Designing a minibinder for a mitochondrial dimethyladenosine transferase

A mostly helical surface that mixes exposed phenylalanines with acidic and basic side chains poses a chemical problem: a binder has to bury the rings while leaving nearby charges with either water or a partner. The target here was mitochondrial dimethyladenosine transferase 1 from Onchocercidae, possibly a single domain of it, and the binder was a four-helix protein of 93 residues.

Target sequence: YVTFQVVEKVCRRIFNYRQKYVIKGVRSLYPKELAKDLADDLLERCRIDPTTTAICLGVEQFADVCYIYEEHCRKYPGVFLYEHSNQDRTLEELASLPNAIPPPNPFDKEFPSEGVKFSDAAALFHE

Starting binder sequence: MLSREEQRQKLLAIVALVVFAYQVRYELNDDDGDEDEVDEVMELIMEAARAFADGEFDKALRLLRKIQKKNKGPSKESKKIFREAVEYMKSRQ

A model of the two together, with the target as the first chain:
Amino acid sequence: YVTFQVVEKVCRRIFNYRQKYVIKGVRSLYPKELAKDLADDLLERCRIDPTTTAICLGVEQFADVCYIYEEHCRKYPGVFLYEHSNQDRTLEELASLPNAIPPPNPFDKEFPSEGVKFSDAAALFHE
Amino acid sequence: MLSREEQRQKLLAIVALVVFAYQVRYELNDDDGDEDEVDEVMELIMEAARAFADGEFDKALRLLRKIQKKNKGPSKESKKIFREAVEYMKSRQ
Repeated sequence: YVTFQVVEKVCRRIFNYRQKYVIKGVRSLYPKELAKDLADDLLERCRIDPTTTAICLGVEQFADVCYIYEEHCRKYPGVFLYEHSNQDRTLEELASLPNAIPPPNPFDKEFPSEGVKFSDAAALFHE
Repeated sequence: MLSREEQRQKLLAIVALVVFAYQVRYELNDDDGDEDEVDEVMELIMEAARAFADGEFDKALRLLRKIQKKNKGPSKESKKIFREAVEYMKSRQ
């Protein structure tokens, strides 16, 4: 399970550096003390060359990045709350806040009942 | 509970929409500079992605219809991934 907030943050950071090597945007997901090690681990596990230009990434590669980043957010409390544009708080301070890790999947029970219009979504993209 | 494959297909659909939102922000609006309209379209796409992630599919579809009127729609790759995820989840019903 990957939270929406992780997907949005990953995409936002990578698009901010979309014409640079992907390692640049990926490092910006992490506080400086973790960035080198965790960005390298993420790209290795996703099988993405760090010198790939970020605009060349496909949707599946973005999804793989999101999956590993979510794992890192669970292992390193505070990473989930980290924002590259606002570095006033240390990782220790972020780790002490509420929601310092992503929530568990709270919506397994909310999988839609039958009659939900998945087919309507597909039709919009066909037309 | 979604299976592992269903969870991946849901993730791909969400990522396709969020990527599309940022493509609208950074790739489709460089010409005219009507930033308020571009921000409105990006926000609608993000709201649709969040609704889809939360299982609010009627809301997501309504938002996607609004977006279709305002823009050419997502990239071919994003459309394909999103469509395939929707069809897969349908077939398990």

All structures, and all judgments of whether binding rose or fell, came from computation rather than measurement. At the start, the binder's first helix lay along the target's Phe4, Val7, Cys11, Phe15, Val59 and Phe62. Its second helix also met Phe4, while the third and fourth faced the target's stretch from Phe111 to His126. Each step introduced substitutions into the best binder so far, called the template, and was compared with it.

Step 1 was V19L/Y26R, both in the first helix. Val19 had packed on the target's Phe15 and Phe62, and Tyr26 on its Phe15 and Arg18. If tested, this variant should come out ahead of the starting design, and it became the template. Leu19 lay against the target's Cys11 and Phe62, perhaps filling that nonpolar space better with its longer reach. Arg26 kept the old contacts but put a like charge beside the target's Arg18. That made leucine the more plausible contributor, although the two were not separated.

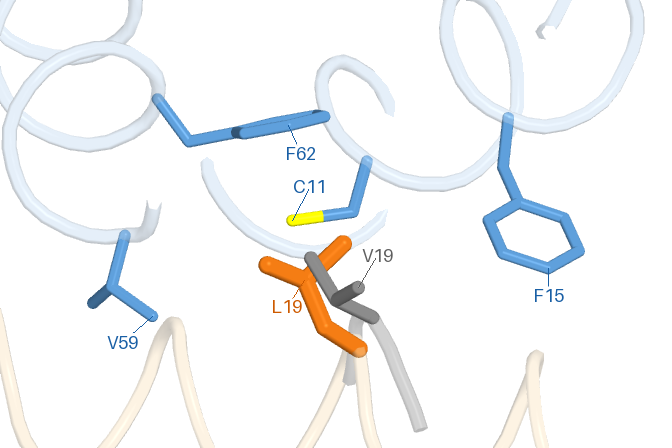
V19L with the target's Cys11, Phe15, Val59 and Phe62, the old side chain in gray, the new one in orange and target residues in blue. Here and below, any dashes link polar atoms that lie close in one sampled model; only those that persist from model to model count as bonds in the text.

Step 2 was E5R/M89A. Glu5, in the first helix, had no steady contact, while Met89, in the fourth, rested on the target's Phe118. Compared with the template, the pair produced much looser predicted binding. Arg5 found no partner, Ala89 only grazed Phe118, and several contacts with the target's Phe125 disappeared. A methyl group probably could not cover the ring as the long, flexible methionine had.

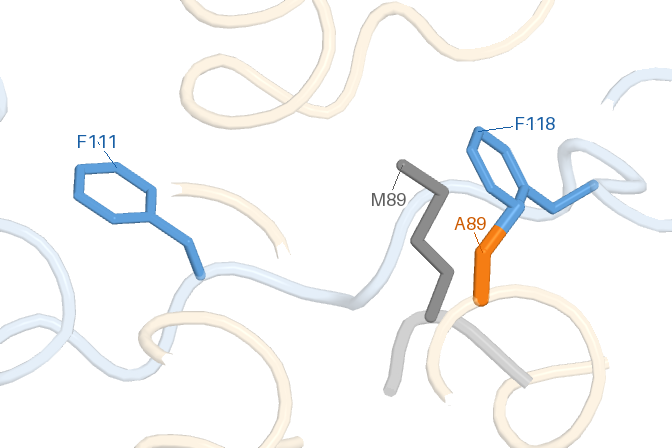
M89A beside the target's Phe111 and Phe118.

Step 3 was Q7A/L12R/Y22L, all in the first helix. Gln7 had brushed the target's Tyr1 and Tyr67, and Leu12 had packed on its Val59 and Glu60. Tyr22 had hydrogen-bonded to the target's Glu8 while lying on Arg12 and Phe15. This binder showed a large loss of predicted affinity, and its pose shifted. Ala7 stayed peripheral, and the new arginine formed a salt bridge with Glu60. Leu22 packed on the target's Cys11, Arg12 and Phe15 but had no hydroxyl for Glu8. The lost hydrogen bond and the altered pose may have outweighed the new ion pair.

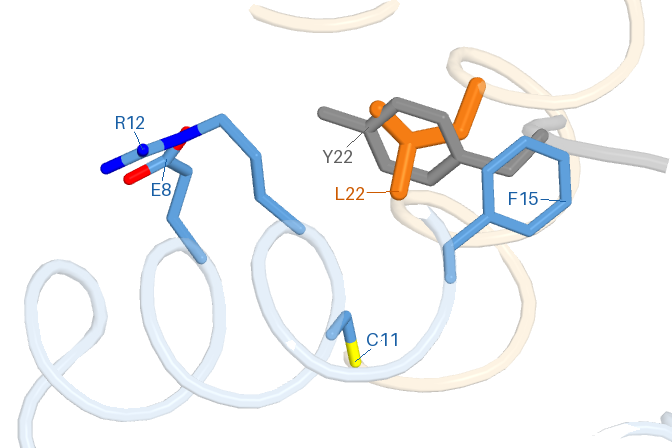
Y22L among the target's Glu8, Cys11, Arg12 and Phe15.

Step 4 was F57N/L64I/E84L. Phe57, in the third helix, had nestled against the target's Phe111, Pro112 and Phe118. Leu64 had only skimmed the target's Leu124 and Phe125, and Glu84 its Val59. Carrying these substitutions, the binder was expected to attach less firmly. None of the new side chains held a steady contact. The likeliest cost was the ring at 57, since a small polar amide is a poor match for aromatic and proline surfaces.

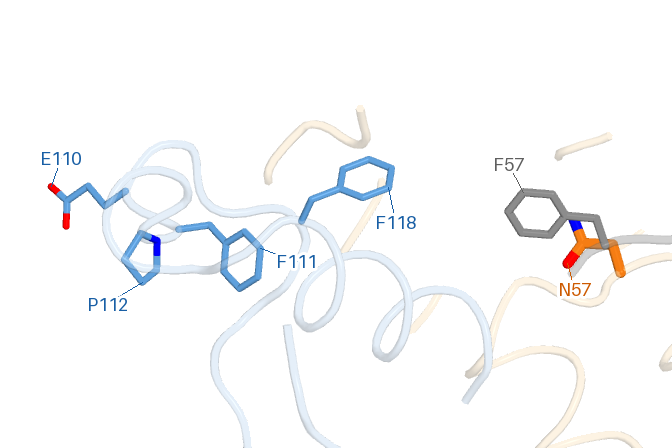
F57N near the target's Glu110, Phe111, Pro112 and Phe118.

Step 5 was Y22E/R26D/F57S. It replaced the tyrosine bonded to the target's Glu8, the arginine beside its Phe15 and Arg18, and the ring against its Phe111, Pro112 and Phe118. In a test, this variant should fall far behind the template. Glu22 and Asp26 made salt bridges with the target's Arg12 and Arg18, respectively, while Ser57 hardly reached its Val116. Exposed ion pairs often gain little over hydration, and these apparently could not repay the removal of two aromatic side chains.

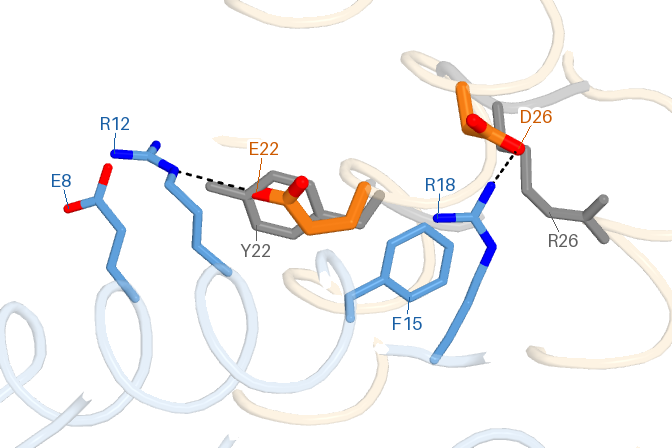
Y22E/R26D with the target's Glu8, Arg12, Phe15 and Arg18.

Step 6 was K10I/Q68L/R92W. Lys10 in the first helix and Arg92 in the tail had both leaned on the target's Phe111, and Gln68 in the third helix on its Leu124 and Phe125. The modelled binding was much looser than the template's. Ile10 moved to the target's Phe107, Leu68 kept the glutamine's partners, and Trp92 made no lasting contact. Added hydrophobicity had thus cost both residues their hold on Phe111, which, along with reduced packing on the target's Phe4 and Phe118, may explain the decline.

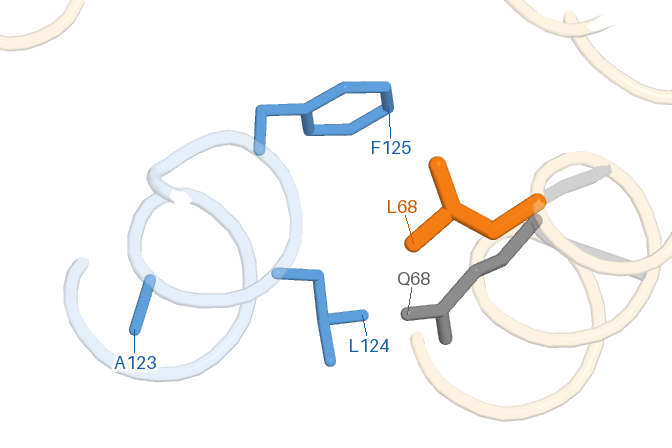
Q68L next to the target's Ala123, Leu124 and Phe125.

Step 7 was Q23L/K79L/R83L. Gln23 had been at the edge of the target's Phe15. In the fourth helix, Lys79 had packed on the target's Phe125, and Arg83 had no steady partner. The variant showed a loss of computed affinity, with a shifted pose. Leu23 remained marginal, and the other leucines did not engage. Lysine's longer chain may have been needed to reach Phe125.

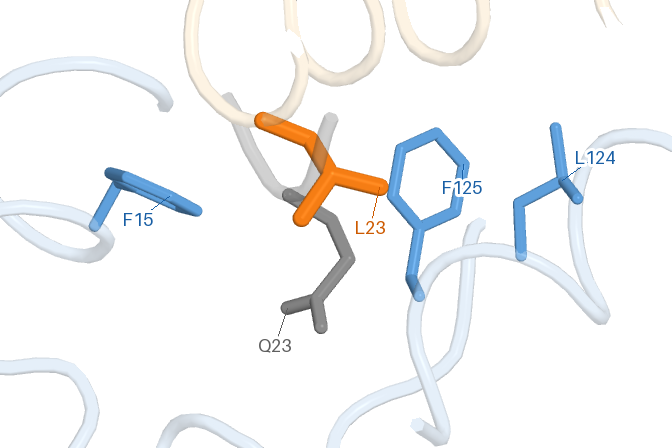
Q23L with the target's Phe15, Leu124 and Phe125.

Step 8 was Q9L/V18I/D58F. In the first helix, Gln9 had grazed the target's Phe111 and Val18 had packed on its Phe4 and Cys11. Asp58, in the third helix, had no steady contact in the template. With these substitutions, the binder was predicted to attach more firmly, and it became the new template. Ile18 touched the target's Phe4, Val7, Glu8 and Cys11, Phe58 settled on its Val116, and Leu9 made no regular contact. An extra methylene at 18 and a ring at 58 probably extended existing nonpolar patches, though their shares were unknown.

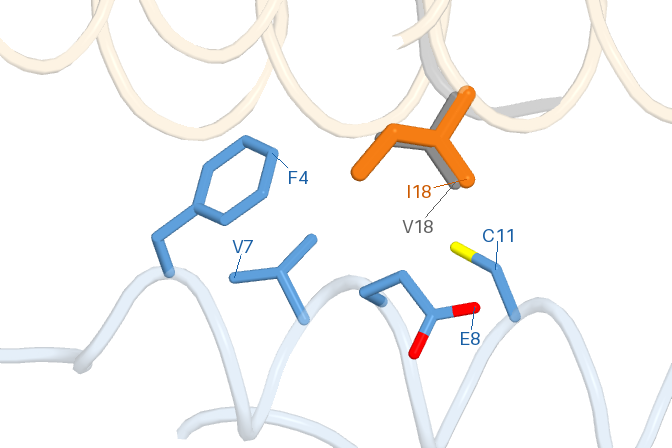
V18I among the target's Phe4, Val7, Glu8 and Cys11.

Step 9 was L2M/E84Q/Y88F. Leu2, in the N-terminal loop, had lain on the target's Glu110 and Phe111, and Glu84 and Tyr88, in the fourth helix, on its Val59. If tested, this variant should trail the new template by a wide margin. Met2 went to the target's Phe107, Gln84 drew back from Val59, and Phe88 stayed on it. These modest local changes did not readily explain so large a drop.

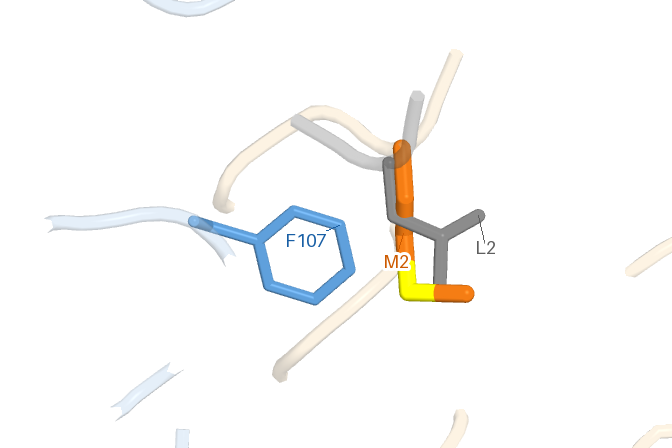
L2M near the target's Phe107, with the old binder laid onto the new pose.

Step 10 was I14T/Y22L. Ile14, in the first helix, had packed on the target's Phe4, Val7 and Phe107, and Tyr22 still bonded to its Glu8. The pair produced far looser predicted binding. Thr14 retained only Phe4, and Leu22 sat on the target's Cys11 and Phe15 without the hydrogen bond. A smaller, polar side chain likely suited the greasy site at 14 poorly, and every replacement of Tyr22 had now accompanied a large loss.

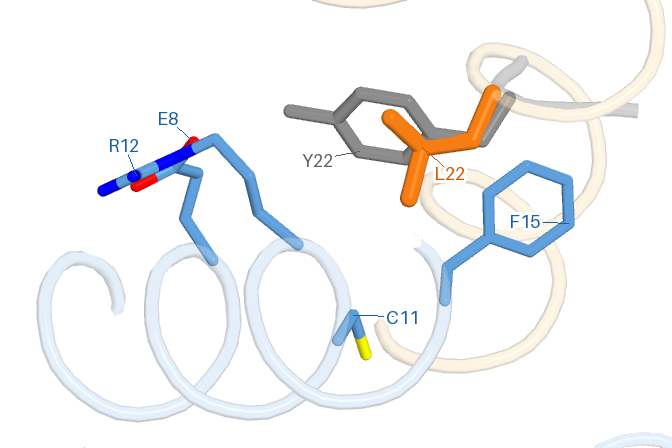
Y22L with the target's Glu8, Cys11, Arg12 and Phe15.

Step 11 was L2M/F57D. Both Leu2 and Phe57 had touched the target's Glu110 and Phe111, and Phe57 also met its Pro112, Val116 and Phe118. This binder showed a steep loss of predicted affinity. Met2 had no stable contact, and Asp57 scarcely touched Val116. As with asparagine and serine, a small polar residue at 57 presumably left the target's nonpolar cluster uncovered.

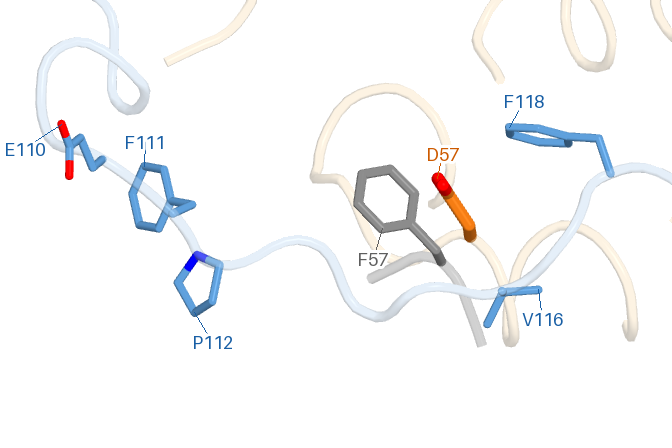
F57D facing the target's Glu110, Phe111, Pro112, Val116 and Phe118.

Step 12 was A49Q/R65S/R92I. Ala49, in the second helix, had sat against the target's Phe4. Arg65, in the third, had formed a salt bridge with the target's Asp120, and Arg92 had rested on its Phe111. Carrying these, the binder was expected to hold much less firmly, and the pose moved. Gln49 still met Phe4, but Ser65 and Ile92 lost their partners. Crowding at 49 or the shorter reach at 65 and 92 could each have contributed.

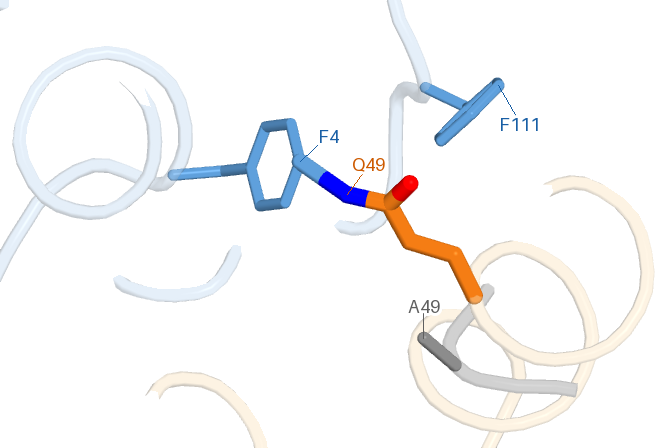
A49Q with the target's Phe4 and Phe111, the old binder laid onto the new pose.

Step 13 was I18V/M89A. Ile18 had spanned the target's Phe4, Val7, Glu8 and Cys11, and Met89 had covered its Phe118. In a test, this variant should land far behind the template. Val18 kept only Cys11, and Ala89 no longer touched the target steadily. Trimming both side chains probably left gaps, consistent with steps 2 and 8.

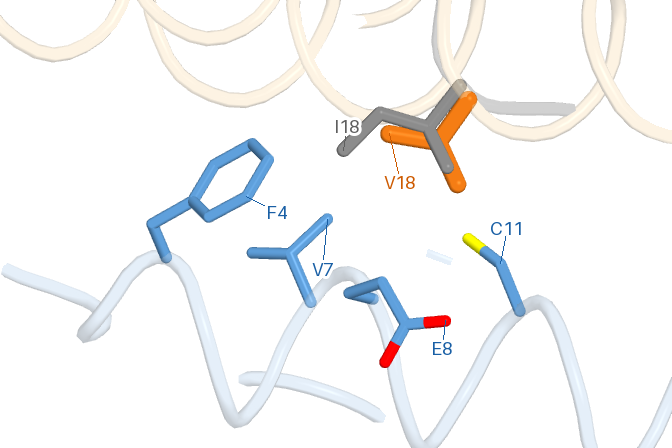
I18V beside the target's Phe4, Val7, Glu8 and Cys11, with the old binder laid onto the new pose.

Step 14 was K10R/A53D/L61E. Lys10 had packed on the target's Phe107 and Phe111, Ala53 in the second helix on its Phe4, and Leu61 in the third on its Ala121. The computed binding was much looser. Arg10 preserved the lysine's contacts, Asp53 lay against Phe4, and Glu61 only brushed the target's Phe118 and Ala121. Carboxylates are costly to strip of water, and these faced nonpolar surfaces that offered no compensation, a likely source of the loss.

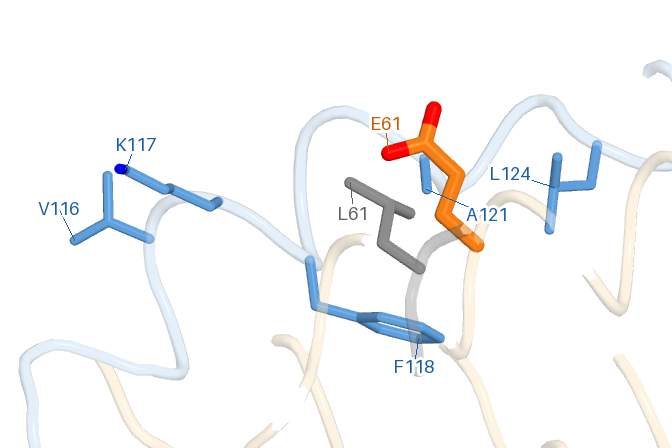
L61E near the target's Val116, Lys117, Phe118, Ala121 and Leu124.

Step 15 was L12R/Y88F. Both old residues had packed on the target's Val59, with Leu12 also against its Glu60. The variant showed a large loss of modelled affinity. The arginine again formed a salt bridge with Glu60, but Phe88 and the binder's Ala16 came away from Val59. As in step 3, the ion pair came without an overall gain, possibly because the longer, charged side chain disturbed nearby packing.

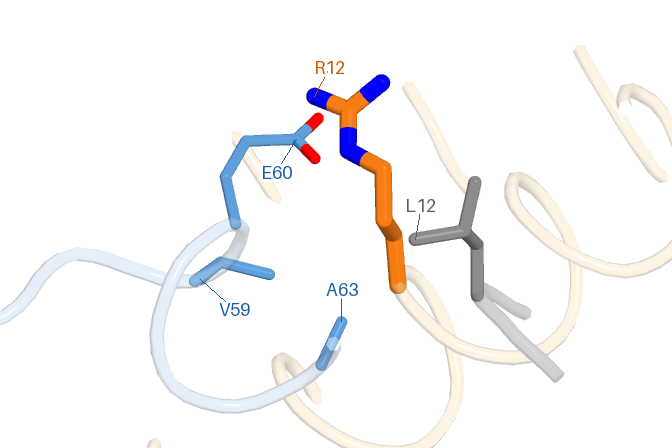
L12R with the target's Val59, Glu60 and Ala63.

Step 16 was I18Y/D54W. Ile18 had fitted among the target's Phe4, Val7, Glu8 and Cys11, while Asp54, in the second helix, had just reached its Lys109. With this pair, the binder was predicted to attach far less firmly. Tyr18 lost Val7 while keeping the other contacts, and Trp54 remained at the fringe of Lys109. The site at 18 may have been too tight for a ring, just as it seemed underfilled by valine.

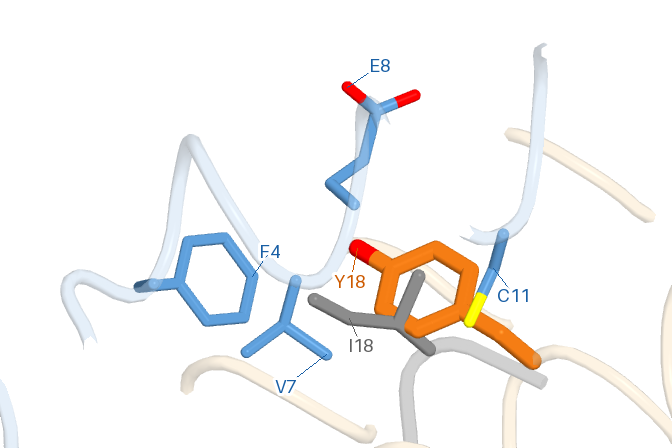
I18Y among the target's Phe4, Val7, Glu8 and Cys11.

The best design overall was the template from step 8, carrying Q9L/V18I/V19L/Y26R/D58F. It was predicted to bind far better than the starting design, with a confidently modelled interface.

Final binder sequence: MLSREEQRLKLLAIVALILFAYQVRRELNDDDGDEDEVDEVMELIMEAARAFADGEFFKALRLLRKIQKKNKGPSKESKKIFREAVEYMKSRQ

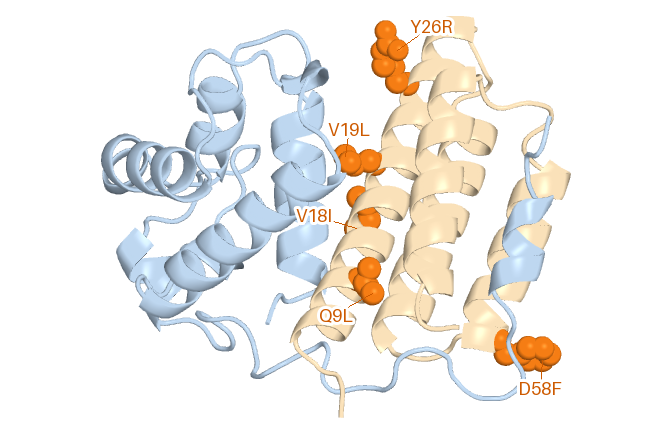
The final complex, with the target in pale blue, the binder in pale orange and side chains that differ from the start as orange spheres.

Substitutions always came in groups, so preferences at single positions remained inferences. The predictions favored a first helix with well-fitted aliphatic side chains: Leu11, Ile14, Val15, Ile18 and Leu19 over the target's Phe4, Val7, Cys11 and Phe62, and Leu12 on its Val59. They favored tyrosine at binder position 22, which could both pack on the target's Phe15 and hydrogen-bond to its Glu8, and alanines at 49 and 53 against its Phe4. On the target's Phe111 to Phe125 stretch, they favored the binder's Phe57, Phe58, Leu61 and Met89. Long charged side chains suited the rim, with the binder's Lys10 and Arg92 on Phe111, Lys79 on Phe125, and Arg8 and Arg65 paired with the target's Asp64 and Asp120. The predictions disfavored shrinking the packed side chains, a bulky ring at 18, acids against nonpolar surfaces, trading packing for exposed salt bridges, and adding hydrophobic residues that could not reach the target.